A nanobody against a bacterial pleckstrin homology domain-containing protein

The target was a bacterial pleckstrin homology domain-containing protein, possibly a single domain of it.

Target sequence: MAVQERQVAFDREDQLKQIQSGLMQGEELFCVYDATGTGTGFVALTDHRVILQNKSFVGNKIAMVSLPYSRIVEVGLLSNKSWMGNFFSTSEVYVRTSGGDLHQMAFRGVDKAKYAHDLILHYLTK

The site combined a helical face (Lys114, Tyr115, Asp118, Leu119, His122 and Tyr123), the strand residue Phe30, and loop residues including Val3 to Ala9, Glu28, Asp47 and Lys126.

Starting nanobody: QVQLVESGGGLVQPGRSLRLSCAASGYLLRLFRTAWYRQAPGKQRELVASIFLDDRTNYADSVKGRFTISRDNGKNTVYLQMNSLKPEDTAVYYCNVRADDYWGQGTQVTVSS

Residues are numbered sequentially along each chain, not by an antibody scheme. Nothing was measured in the lab: every structure and every effect is a computed prediction. Each step made one mutation in the reference, the best design so far, and was compared with it.

1. L53P, in CDR2, improved predicted binding and joined the reference. Leu53 had rested against the target's Ala9, Phe30 and Tyr115, whereas proline kept only Tyr115. Elsewhere, binder Ser50 gained a hydrogen bond to target Glu5, and binder Arg98 gained one to Gln7 and met Glu28. Binder Asp54 and Arg56 lost their contacts with Ala9 and Val8, respectively. Proline restricts the backbone, so it may have helped by reseating the loop.

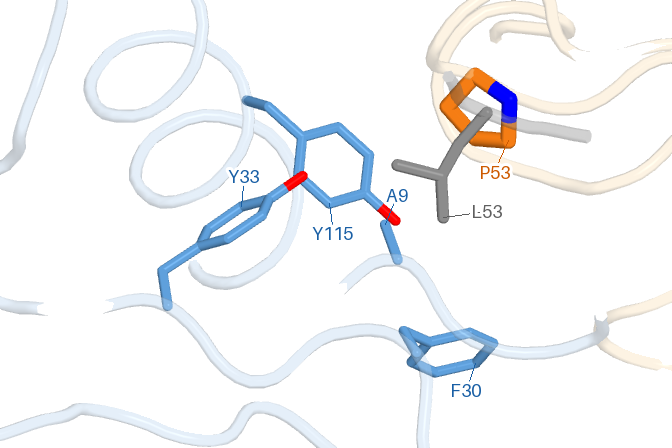
L53P near target Ala9, Phe30 and Tyr115, with the old side chain gray, the new one orange and target residues blue. In every panel, a dashed line is a polar contact in that particular model; only those that persist from model to model count as bonds in the text.

2. L31I, in CDR1, sharply lowered predicted affinity. Leu31 had nestled among the target's Tyr115, Asp118 and Leu119, with a backbone hydrogen bond to Tyr115. The variant could not be docked reliably. Isoleucine is equally hydrophobic but branches nearer the backbone, which suggests that shape mattered here.

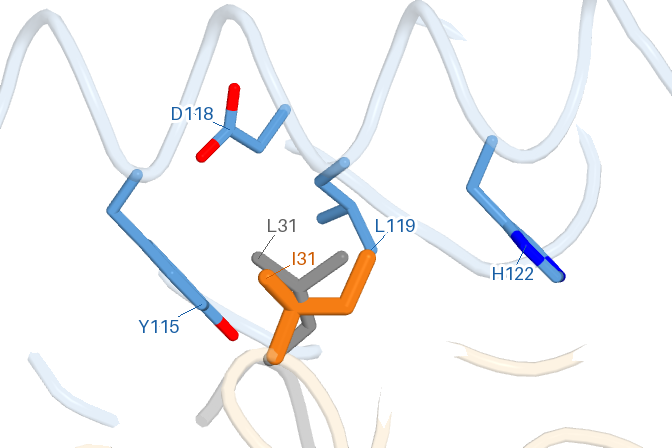
L31I beside target Tyr115, Asp118, Leu119 and His122.

3. D100E, in CDR3, left predicted binding essentially unchanged and was not kept. Both acids formed a salt bridge with the target's Lys126, whose flexible side chain could presumably accommodate either length.

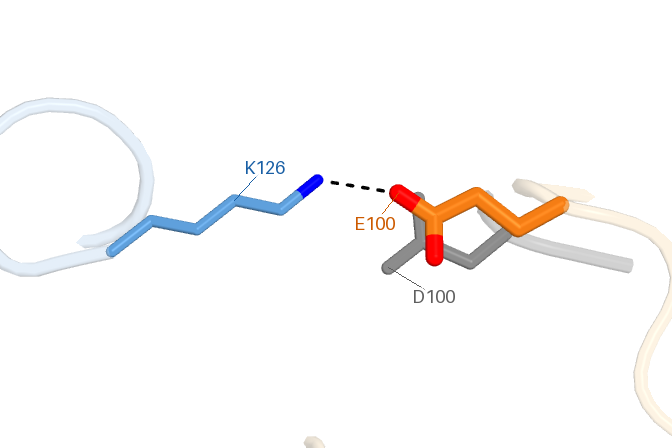
D100E beside target Lys126.

4. R98F, also in CDR3, greatly reduced predicted binding. Arg98 had hydrogen-bonded to the target's Gln7 and formed a salt bridge with Glu28. A phenyl ring can do neither, which probably explains why no convincing binding arrangement emerged.

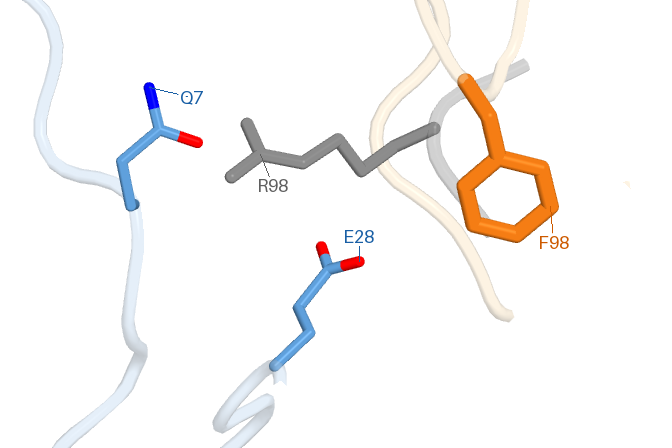
R98F laid onto the earlier design's pose, near target Gln7 and Glu28.

5. Y27F, in CDR1, made no real difference to predicted affinity, and tyrosine stayed. Either ring lay against the target's His122, so the hydroxyl appeared to contribute little.

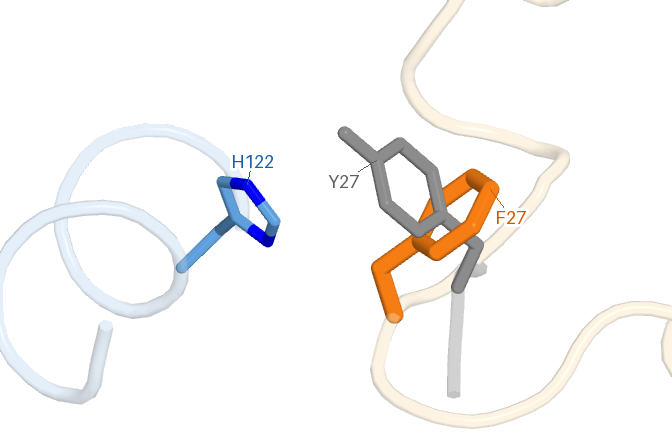
Y27F beside target His122.

6. Y27W raised predicted affinity and was carried forward. Tryptophan also leaned on the target's His122, and its broader ring may have covered the histidine better. That apparently outweighed some losses: binder Arg30 no longer pressed against target Asp118, and binder Arg98 gave up its hydrogen bond to Gln7.

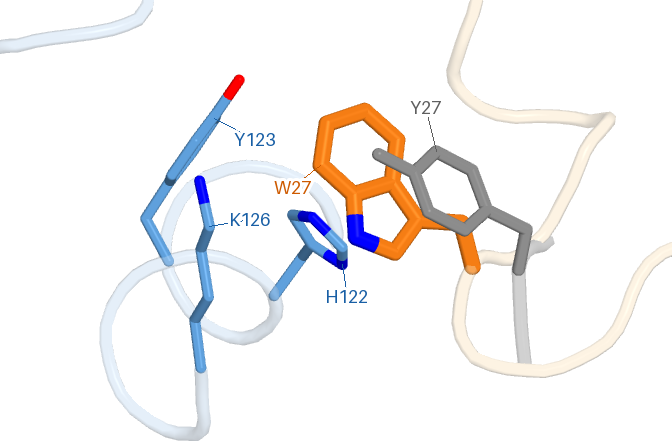
Y27W near target His122, Tyr123 and Lys126.

7. With R33I, in CDR1, predicted binding fell steeply. Arg33 had formed a salt bridge with the target's Glu5, while the short, uncharged isoleucine found no lasting partner. The bridge from binder Arg98 to target Glu28 also disappeared, and binder Asp100 came close to the similarly charged target Asp47. Arg33 thus seemed to help position the wider interface.

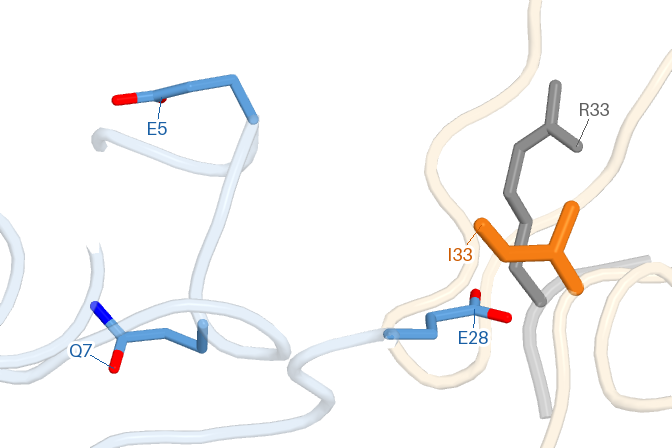
R33I near target Glu5, Gln7 and Glu28.

8. F32H, in CDR1, gave a much lower predicted affinity. Phe32 had occupied a largely hydrophobic patch formed by the target's Phe30, Leu119, His122 and Tyr123. The variant had no dependable placement, plausibly because the smaller, more polar ring suited that patch poorly.

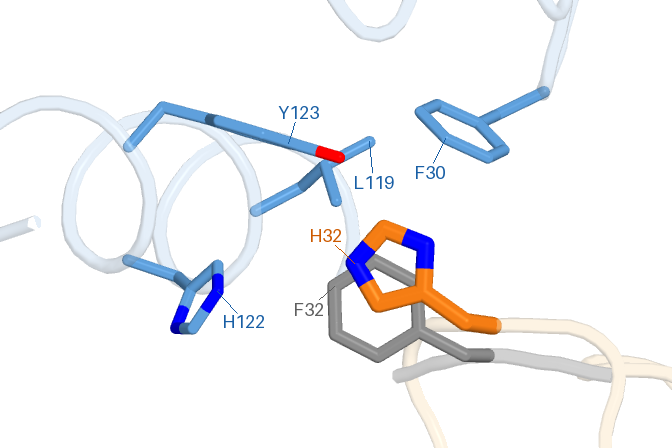
F32H among target Phe30, Leu119, His122 and Tyr123.

9. F32Y also reduced predicted binding severely, again leaving the docking uncertain. Tyrosine adds only a hydroxyl, which may have been crowded or buried without a partner. Together with the histidine result, this suggested that the patch favored a wholly nonpolar ring.

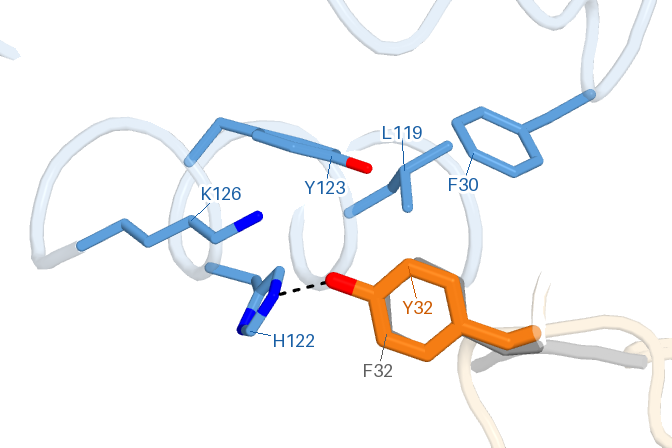
F32Y near target Phe30, Leu119, His122, Tyr123 and Lys126.

10. F52Y, in CDR2, lowered predicted affinity. Tyrosine preserved the contacts of Phe52 with the target's Arg6 and Gln7 and added hydrogen bonds to the backbone of Glu5 and Arg6, while binder Phe32 lost touch with target Tyr123. New hydrogen bonds do not guarantee a gain, since they replace bonds to water and may shift the fit.

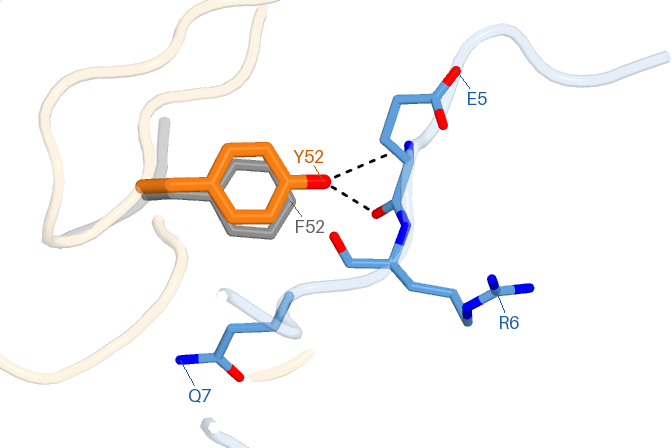
F52Y beside target Glu5, Arg6 and Gln7.

11. R98F, now made in the reference carrying Trp27, again cut predicted binding drastically. Here Arg98 had formed salt bridges with the target's Glu28 and Asp47 and lain against Phe30, despite the nearby positive charge of Lys126. The variant yielded no trustworthy complex, consistent with a nonpolar ring being a poor match for these acids.

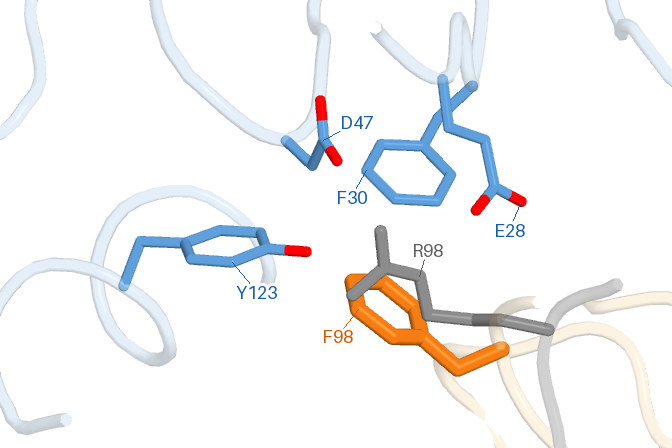
R98F laid onto the earlier design's pose, near target Glu28, Phe30, Asp47 and Tyr123.

12. Predicted affinity was also far lower with R98Q. Glutamine kept the contact with the target's Phe30 but lost the salt bridges. The nanobody shifted, separating its Leu31 from target Leu119 and its Phe32 from Tyr123. Polarity alone was apparently no substitute for arginine's charge and reach.

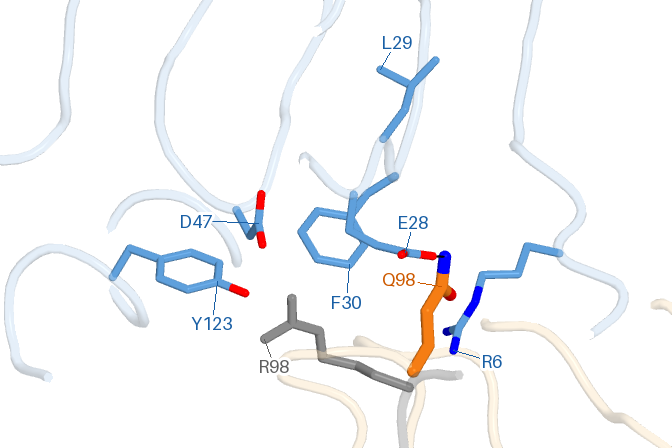
R98Q near target Glu28, Phe30, Asp47 and Tyr123.

13. F52W reduced predicted binding. Tryptophan touched the target's Glu5 as well as Arg6 and Gln7, so lost contacts did not explain the result. Like tyrosine, it may have been too bulky to sit comfortably against this loop.

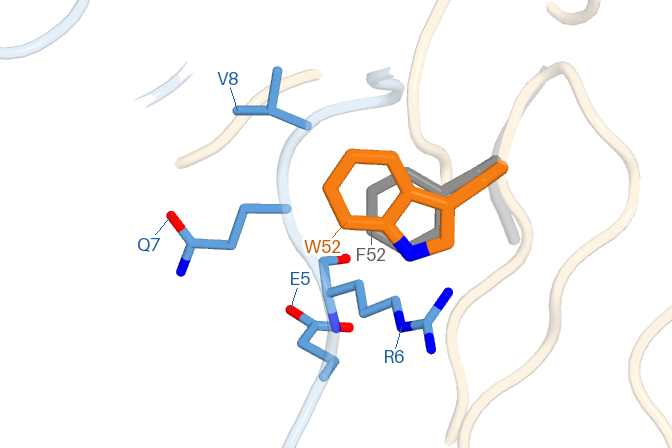
F52W beside target Glu5, Arg6, Gln7 and Val8.

14. R98H lowered predicted affinity, though less than the other replacements at this position. Histidine hydrogen-bonded to the target's Glu28 and Tyr123 and lay against Glu28, Phe30 and Asp47. Being mostly neutral, it probably compensated only partly for arginine's salt bridges.

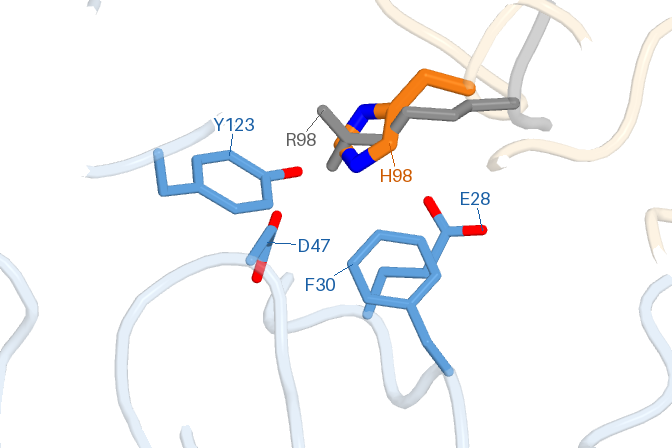
R98H among target Glu28, Phe30, Asp47 and Tyr123.

15. Under D101V, in CDR3, predicted binding was reduced. Asp101 had sat near the target's Glu28, a potentially repulsive pairing. Valine removed that charge but made no persistent contact, and binder Phe32 parted from target Tyr123. The contacts offered no clear explanation, although the aspartate may have supported the loop's shape.

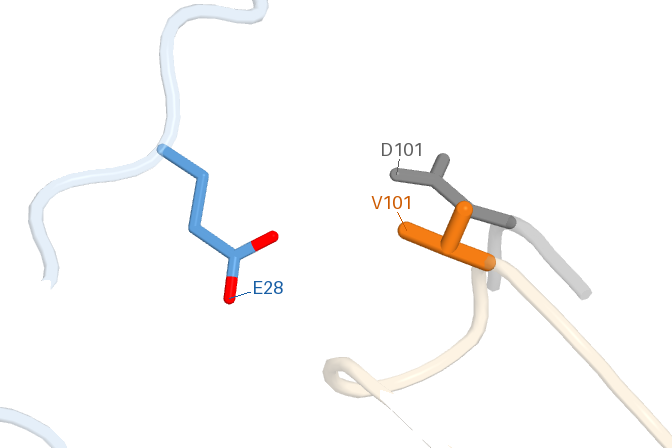
D101V near target Glu28.

16. F52S brought a large drop in predicted affinity. Where phenylalanine had covered the target's Arg6 and Gln7, serine only grazed Gln7. Losing the ring cost more than enlarging it, suggesting that this loop needed a nonpolar surface of about phenylalanine's size.

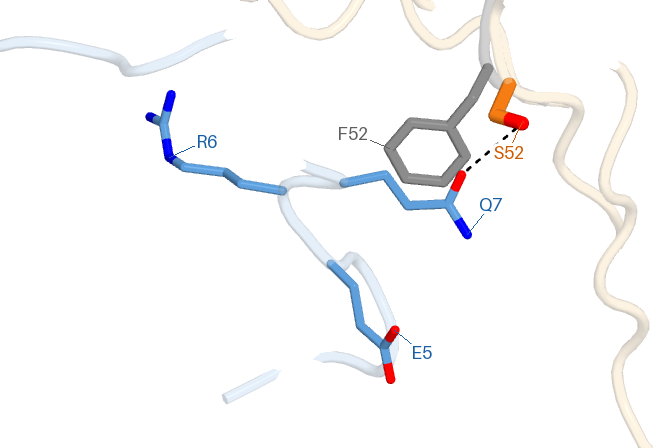
F52S near target Glu5, Arg6 and Gln7.

17. A99K, in CDR3, greatly improved predicted binding and became the reference. Ala99 had only brushed the target's Glu28, and lysine made no consistent contact at all, while binder Phe32 lost its contact with target Tyr123. The contacts therefore did not account for the gain. Longer-range attraction to the target's acids or a change in the loop's shape were possible causes.

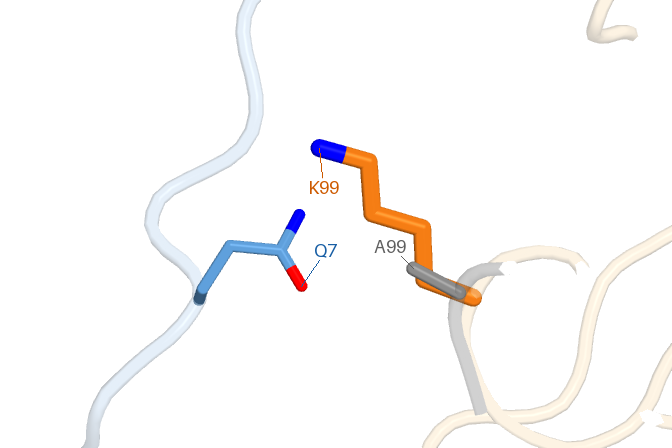
A99K near target Gln7.

The best design overall carried Y27W, L53P and A99K. Its predicted binding was much better than that of the starting nanobody, and its interface was modelled with confidence.

Final nanobody: QVQLVESGGGLVQPGRSLRLSCAASGWLLRLFRTAWYRQAPGKQRELVASIFPDDRTNYADSVKGRFTISRDNGKNTVYLQMNSLKPEDTAVYYCNVRKDDYWGQGTQVTVSS

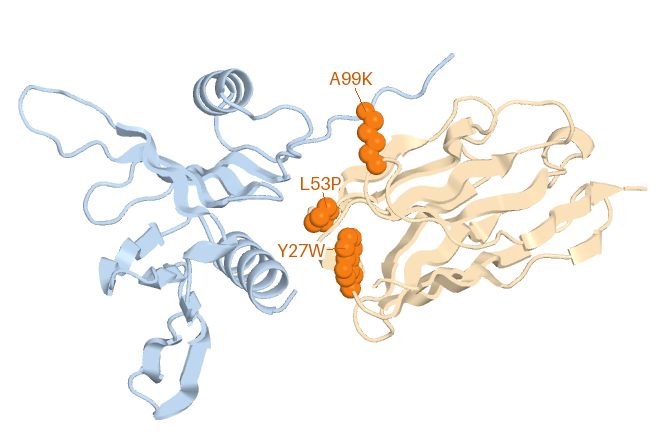
The whole final complex, with the target pale blue, the binder pale orange and side chains that differ from the start as orange spheres.

On the target's helical face, the predictions favored closely fitted hydrophobic side chains from the binder: Leu31 against Tyr115 and Leu119, Phe32 against Phe30, Leu119 and His122, a broad aromatic ring at position 27 against His122, and Pro53 against Tyr115. Along the target's Glu5 to Gln7 loop, they favored phenylalanine at binder position 52.

The target's acids called for positive partners, with binder Arg33 meeting Glu5 and Arg98 meeting Glu28 and Asp47. Binder Arg30 also paired with Asp118, but was never varied. Lysine was favored at position 99 for reasons that remained unclear, and position 100 accepted either acid.

The predictions argued against isoleucine at binder position 31, polar rings at 32, larger rings or a small side chain at 52, valine in place of Asp101, and above all giving up the arginine at 33 or 98.